The target is a DUF2019 domain-containing protein from Bacteroidota, or possibly one domain of it: MTKRLEISRTEIEEKFLQHSVQHGVLYVNGDYKKANKLHKELHNLYNHAKEQREEELFSEMLDNPDEYVKLWAAIFTLKSKPDIAENILKKLSTNSKVKMTASATLHLWKEGKLELLL

The starting design is a 78-residue minibinder: SKEEIFEEFLELFKNVNDENAEDELKKFLEDLDDDVLRYILEKLRKAEEEAEDGEDGETDLSWDQIATLMAFVMMFLN

Folding the sequences together gives this model.
């Protein structure tokens, strides 16, 4: 019987940190094809964490000082811990490098459309 | 035409700077009729699907940029 490959919690965390920051750089540079590639990788990490019941790693990242990390961590925490994630996104939406995306994320969440980012 | 307005919306987004981008986008959208807003949203929804699938879309926007624009359009449909 063939098992699906498991990804360690540490590997998910390391890739998430790397990809969220790198996605932010590519976003600013207008490299939409590479940004989409990293968005897909972030999507896959989110699903792996959910399948392995390790979603809490994202809420632990909400304290990271990097605003791109905070943004993606909050996106991935909204469904499981909405109050905490909403607070982070509200702060990001007022004064940060990601304020437009954070504001949009809050609105998508309010409309039940978060899946467009996930 | 609705298509011309959609193209104008995309050009606006590509040319705004970060400091006033949100306000400029909202100003553009606030005066549009619901049928135009729904047309724009449908075009964006198709573009989002293409970006998510890794296809080269017509917009030259990233997946998250498209989702961001959809969020702003939805603000004026309520």
């Amino acid at each position: 019987m063939t098992k699906r490959l498991e990804i360690s919690r540490t590997e998910i965390e390391e890739k998430f940190l790397q990809h969220s920051v790198q996605h932010g750089v590519l976003y600013v540079n207008g490299d939409y094809k590479k940004a989409n590639k990293l968005h897909k990788e972030l999507h896959n990490l989110y699903n792996h964490a959910k399948e392995q019941r390790e979603e809490e790693l994202f809420s632990e990242m909400l304290d990271n000082p990097d605003e791109y990390v905070k943004l993606w961590a909050a996106i991935f925490t909204l469904k499981s811990k909405p109050d905490i994630a909403e607070n982070i996104l509200k702060k990001l939406s007022t004064n940060s490098k990601v304020k437009m995306t954070a504001s949009a994320t809050l609105h998508l969440w309010k409309e039940g459309k978060l899946e467009l980012l996930l | 035409s609705k298509e011309e307005i959609f193209e104008e919306f995309l050009e606006l987004f590509k040319n705004v700077n970060d400091e006033n981008a949100e306000d400029e986008l909202k100003k553009f959208l606030e005066d549009l009729d619901d049928d135009v807003l729904r047309y724009i949203l449908e075009k964006l929804r198709k573009a989002e699907e293409e970006a998510e699938d890794g296809e080269d879309g017509e917009t030259d926007l990233s997946w998250d940029q498209i989702a961001t624009l959809m969020a702003f359009v939805m603000m004026f449909l309520n």

The site is a helical surface. The binder's fourth helix lies across the target's Met100, Ala104, His107, Leu108, Leu116 and Leu117, while its first turn and the preceding loop meet the target's His23, Tyr27, Tyr32, Asn36 and His39. Every structure and change in binding described here comes from computation, not experiment. Each candidate is compared with the parent sequence, the best design up to that point.

The first candidate has glutamine in place of Glu19 (helix 2), phenylalanine in place of Glu52 (helix 3) and phenylalanine in place of Ala67 (helix 4). It ranks far worse. Ala67 rests against the target's Leu116 and Leu117, whereas the ring reaches Thr101, Leu108, Leu114 and Leu117. Phe52 settles against the target's Lys40 and His43, and Gln19 makes no lasting contact. Binder Phe13 and Asp60 lose their partners, so added bulk may be displacing the binder, though no single mutation can be blamed.

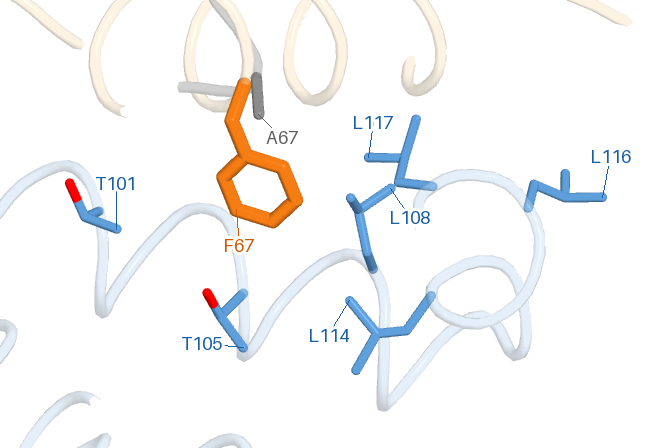
Phenylalanine in place of Ala67 near target Leu108, Leu116 and Leu117, with the old side chain gray, the new one orange and target residues blue. These views use one predicted model apiece and draw its polar contacts as dashes; a bond that most other predictions lack is treated as absent in the text.

Serine in place of Glu48, in helix 3, scores below the parent sequence. The glutamate only grazes the target's Leu116, and serine, probably too short to bridge the gap, has no stable contact at all.

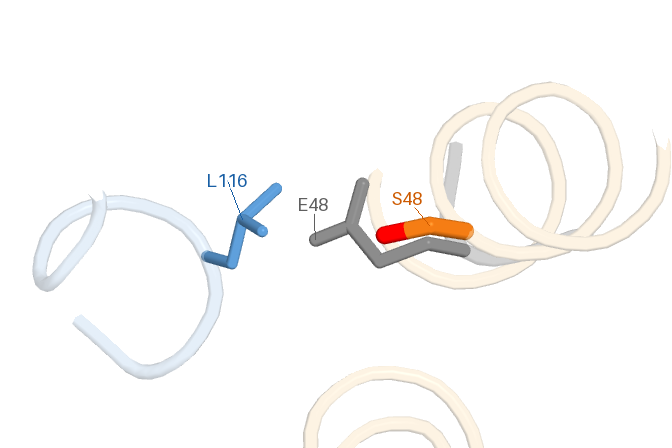
Serine in place of Glu48, with target Leu116.

With tryptophan in place of Phe13, in helix 1, the modelled interface deteriorates. Either ring leans on the target's Met100, so the larger one finds no new partner, while binder Asp60 lets go of target Tyr32. The extra size may shift how the binder sits.

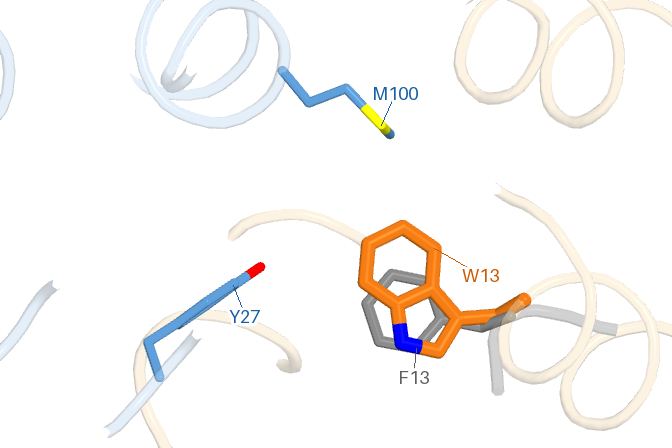
Tryptophan in place of Phe13, with target Tyr27 and Met100.

Glutamate in place of Ser62, in the loop before helix 4, is computed to be strongly unfavorable. The serine nestles against the target's Tyr32, but the mutant yields no reliable bound structure. Its contacts are therefore unknown, although a long, charged side chain could plausibly be hard to fit here.

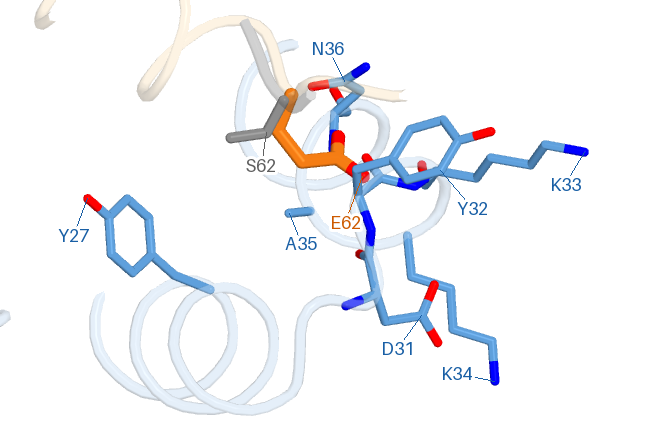
Glutamate in place of Ser62, laid onto the earlier design's pose beside target Tyr27, Tyr32, Ala35 and Asn36.

Methionine in place of Glu52, in helix 3, ranks better and joins the parent sequence. Where the glutamate brushed the target's Lys40, the new residue hydrogen-bonds to it through its backbone. Any amino acid could offer that backbone, so the contacts leave methionine's advantage unexplained.

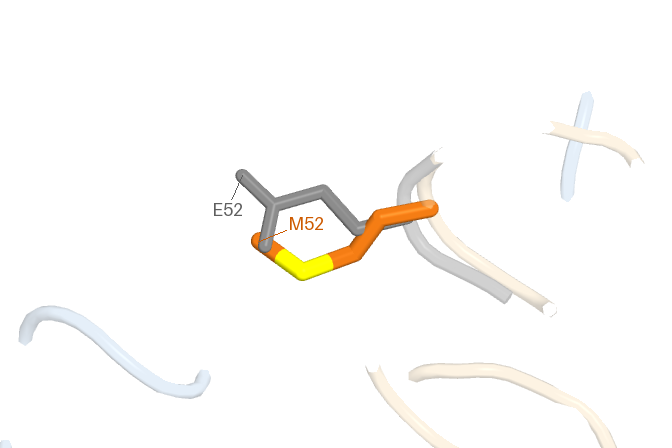
Methionine in place of Glu52, with no target residue close enough to draw.

With histidine in place of Glu48, the modelled interface improves, and the mutation is kept. In the current parent sequence, Glu48 lies against the target's Leu116. Histidine preserves that contact and adds a hydrogen bond to the leucine's backbone, though binder Asp64 slips off target His23. Recalling the serine result, this position seems to reward a side chain that can both reach Leu116 and donate a hydrogen bond.

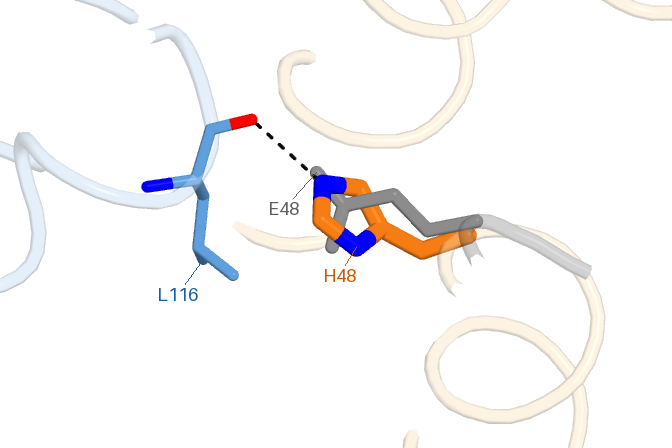
Histidine in place of Glu48, with target Leu116.

Next come asparagine in place of Ala51 (helix 3), leucine in place of Asp56 (the loop) and tyrosine in place of Phe72 (helix 4). The predicted effect is negative. Asn51 turns a faint touch on the target's Asn36 into a hydrogen bond, Leu56 trades a salt bridge with Lys33 for packing against Tyr32 and Lys33, and Tyr72 stays on Met100. Target Tyr32 also switches its hydrogen bond from binder Asp60 to Gln65. The cost cannot be divided among the three mutations.

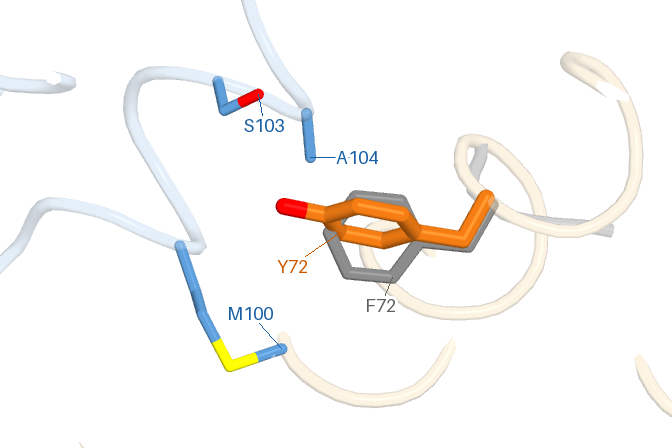
Tyrosine in place of Phe72, with target Met100, Ser103 and Ala104.

A candidate with glutamate in place of Asp18 (helix 2) and valine in place of Ala67 scores far below the parent sequence. Residue 18 remains marginal, near the target's Lys99. Valine contacts the target's Ala104 and Leu108 instead of Leu116 and Leu117, and the hydrogen bond from binder His48 moves to Leu117. Binder Phe13 and Glu22 lose their contacts. Both enlargements of Ala67 accompany large predicted losses, suggesting a tight space, although neither is tested alone.

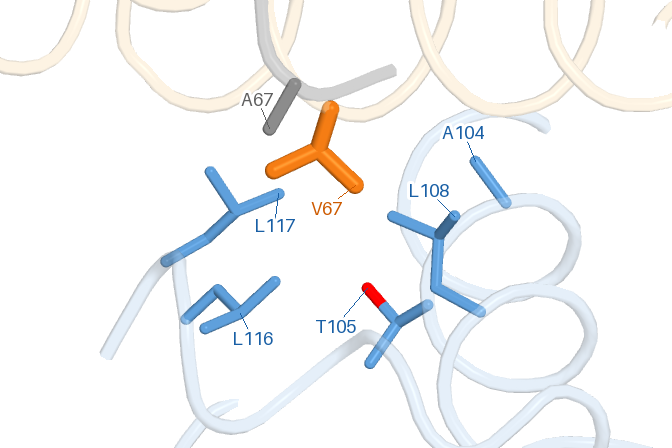
Valine in place of Ala67, with target Ala104, Leu108, Leu116 and Leu117.

Lysine in place of Met75, late in helix 4, is computed to be unfavorable. Both side chains lie against the target's His107, so the difference is presumably chemical: methionine covers the ring with a neutral chain, while lysine brings a charge that prefers water.

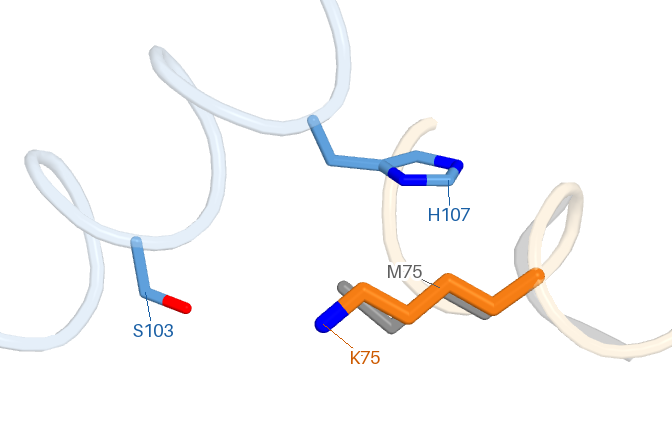
Lysine in place of Met75, with target Ser103 and His107.

Lysine in place of Met75 returns, now with aspartate in place of both Glu22 (helix 2) and Gln65 (helix 4). This candidate ranks far worse. The shorter Asp22 loses the hydrogen bond to the target's Ser103, Asp65 hydrogen-bonds to Tyr27 where glutamine packed against it, and Lys75 leaves His107 to skim Glu111. Since the lysine alone does less predicted harm, one or both aspartates probably contribute.

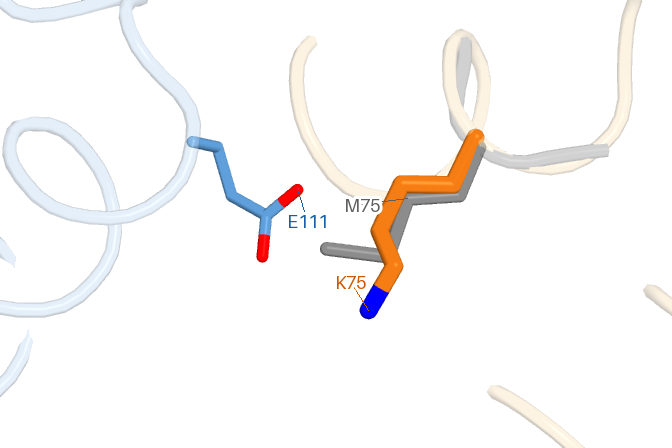
Lysine in place of Met75 near target Glu111, with the old binder laid onto the new pose.

Two loop mutations, glutamate in place of Asp60 and asparagine in place of Leu61, together score below the parent sequence. Asp60 packs and hydrogen-bonds with the target's Tyr32, which the glutamate hardly reaches. Asn61 gains a backbone hydrogen bond to target Asn36, but binder Asp56 loses its salt bridge, and Phe13 and Ala21 leave target Met100. The loop change may be unsettling distant contacts.

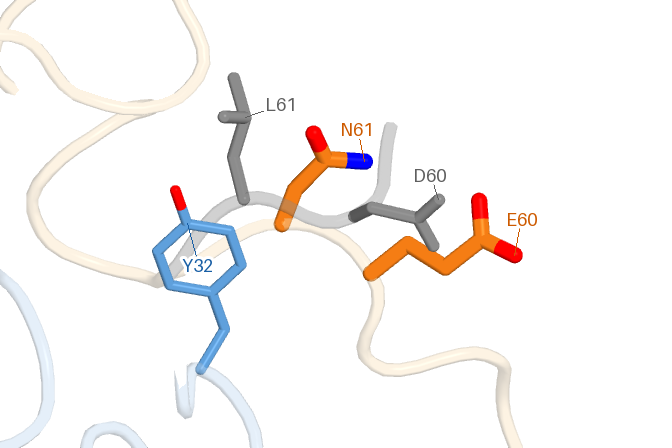
Glutamate in place of Asp60 and asparagine in place of Leu61, with target Tyr32.

For asparagine in place of Glu22, the predicted effect is negative. The hydrogen bond to the target's Ser103 survives, so the contacts offer no clear explanation. Glutamate's length or charge may matter beyond the bond itself.

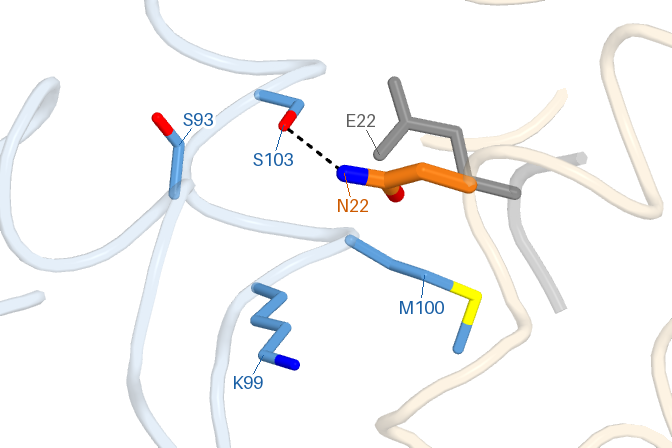
Asparagine in place of Glu22, with target Lys99, Met100 and Ser103.

Leucine in place of Glu22 ranks worse. Its side chain cannot hydrogen-bond to the target's Ser103 and makes only glancing contact there and at Met100. Alongside aspartate and asparagine, this points to a preference for a long, polar side chain.

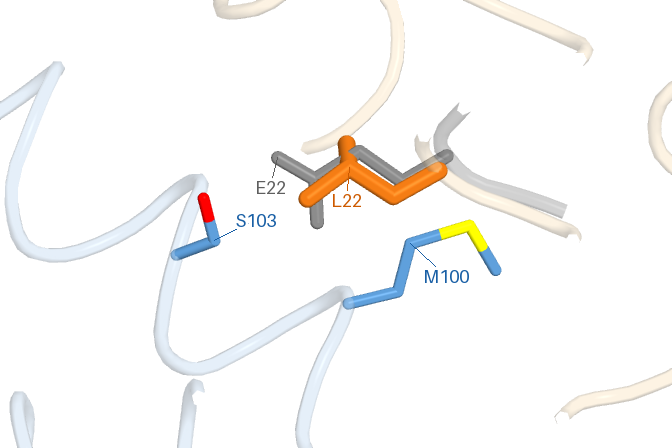
Leucine in place of Glu22, with target Met100 and Ser103.

Threonine in place of Ser62 is paired with leucine in place of Trp63, at the start of helix 4. The modelled interface improves, and both pass into the parent sequence. Threonine keeps the target's Tyr32 and adds Ala35. Leucine gives up tryptophan's contacts with the target's Lys40, Leu116 and Leu118, but retains His39 and the backbone hydrogen bond to Asn36, against which it now also packs. Binder Ala51 gains a backbone hydrogen bond to Lys40. The pair may simply fit more snugly, but their contributions cannot be separated.

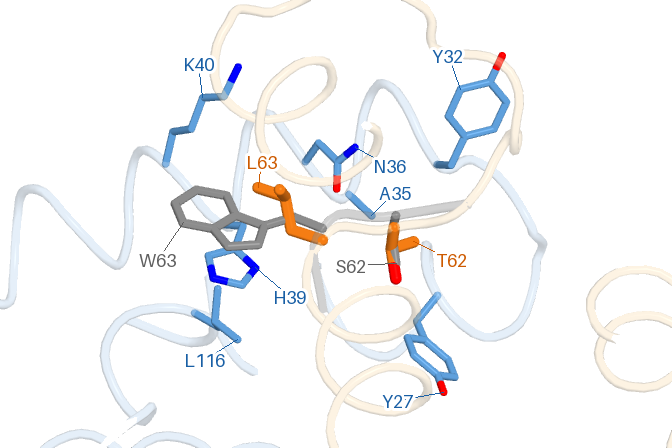
Leucine in place of Trp63 and threonine in place of Ser62, with target Tyr32, Ala35, Asn36 and His39.

Tyrosine in place of Phe72, this time alone, is computed to be unfavorable. Phenylalanine now touches both Met100 and Ala104 of the target, while tyrosine keeps only Met100, and binder Glu22 loses its hydrogen bond to Ser103. The added hydroxyl seems poorly suited to this nonpolar patch.

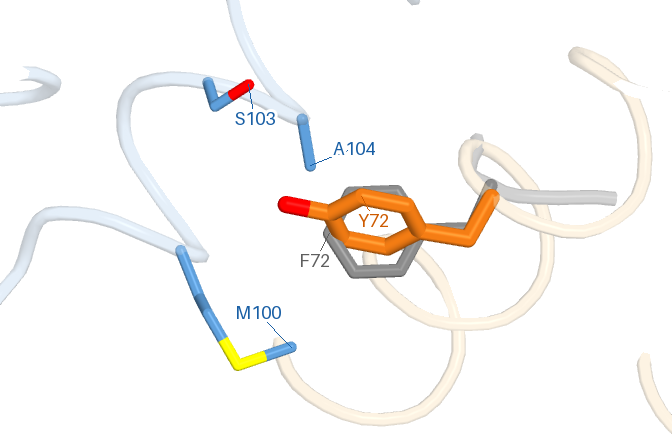
Tyrosine in place of Phe72, with target Met100, Ser103 and Ala104.

Proline in place of Asp18, isoleucine in place of Ala51 and valine in place of Asp64 (helix 4) together score above the parent sequence, and all three are carried forward. Asp64 packs only against the target's Tyr27, whereas valine fits among His23, Tyr27, Trp72 and Thr101. Ile51 keeps the backbone hydrogen bond to target Lys40 and adds packing on Asn36, while Pro18 stays peripheral. Binder Thr62 also reaches Tyr27. Swapping a charge for a nonpolar group in an aromatic pocket is an appealing explanation, but the valine is never isolated.

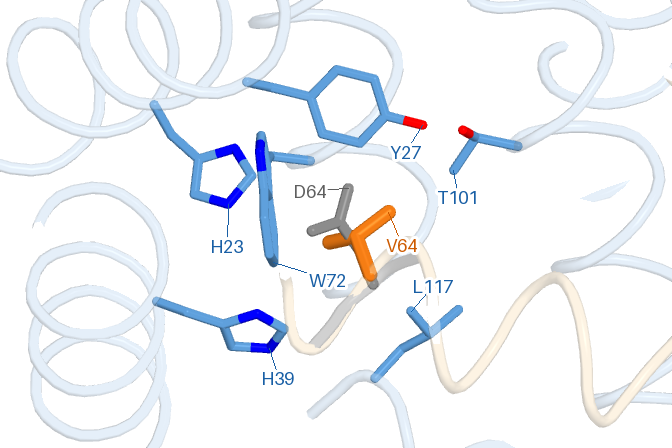
Valine in place of Asp64, with target His23, Tyr27, Trp72 and Thr101.

Glycine in place of Asp60 ranks about level with the parent sequence and is not adopted. Packing against the target's Tyr32 mostly disappears, while binder Val64 picks up Leu117. The aspartate, which by now has no hydrogen bond to Tyr32, appears dispensable at this stage.

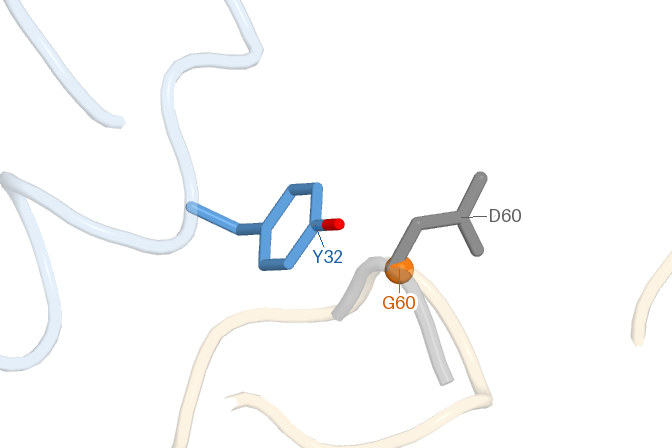
Glycine in place of Asp60, with target Tyr32.

With leucine in place of Met74, in helix 4, the predicted effect is neutral, and methionine stays. Both rest against the target's Lys113, whose long hydrocarbon stem can probably accommodate either.

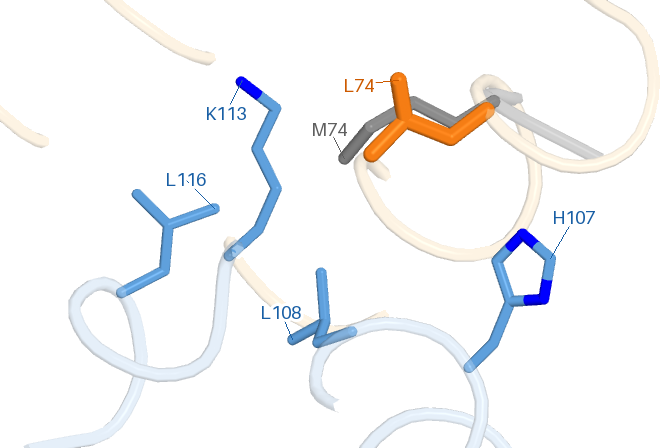
Leucine in place of Met74, with target His107, Leu108, Lys113 and Leu116.

The best design overall carries Pro18, His48, Ile51, Met52, Thr62, Leu63 and Val64. It ranks far better than the start, and its interface is predicted with confidence: SKEEIFEEFLELFKNVNPENAEDELKKFLEDLDDDVLRYILEKLRKAHEEIMDGEDGETDLTLVQIATLMAFVMMFLN

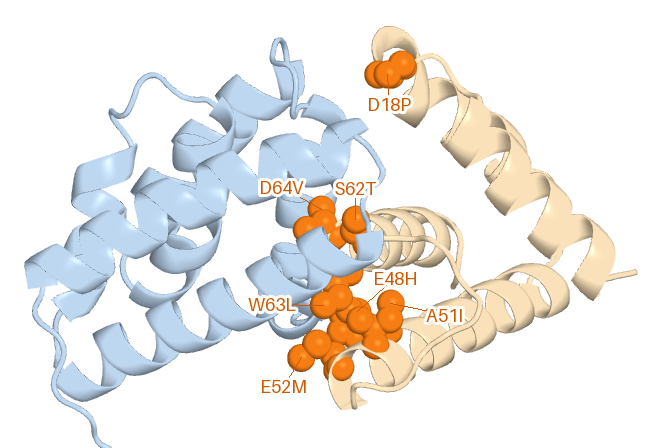
The whole final complex, with the target pale blue, the binder pale orange and side chains that differ from the start as orange spheres.

For this target, the predictions favor a closely fitted, largely nonpolar fourth helix. Binder position 67 appears best kept as alanine against the target's Leu116 and Leu117, with the untested Ala71 lying on Ala104, His107 and Leu108. Phenylalanines at binder positions 13 and 72 suit the target's Met100, methionine at 75 suits His107, and either methionine or leucine at 74 suits Lys113.

At the other end of that helix, the models prefer compact, uncharged side chains: binder Thr62, Leu63 and Val64 against the target's His23, Tyr27, Tyr32, Asn36 and His39, with binder Ile51 alongside. That evidence comes from combined mutations. Single mutations support methionine at 52 and two polar contacts, binder His48 to the backbone of target Leu116 and binder Glu22 to target Ser103.

The predictions argue against charged replacements at binder positions 62 and 75, larger rings at 13 and 72, shorter side chains at 22, serine at 48 and, less certainly, extra bulk at 67. New contacts often come at the expense of existing ones, so a mutation is best judged by what happens across the whole modelled interface.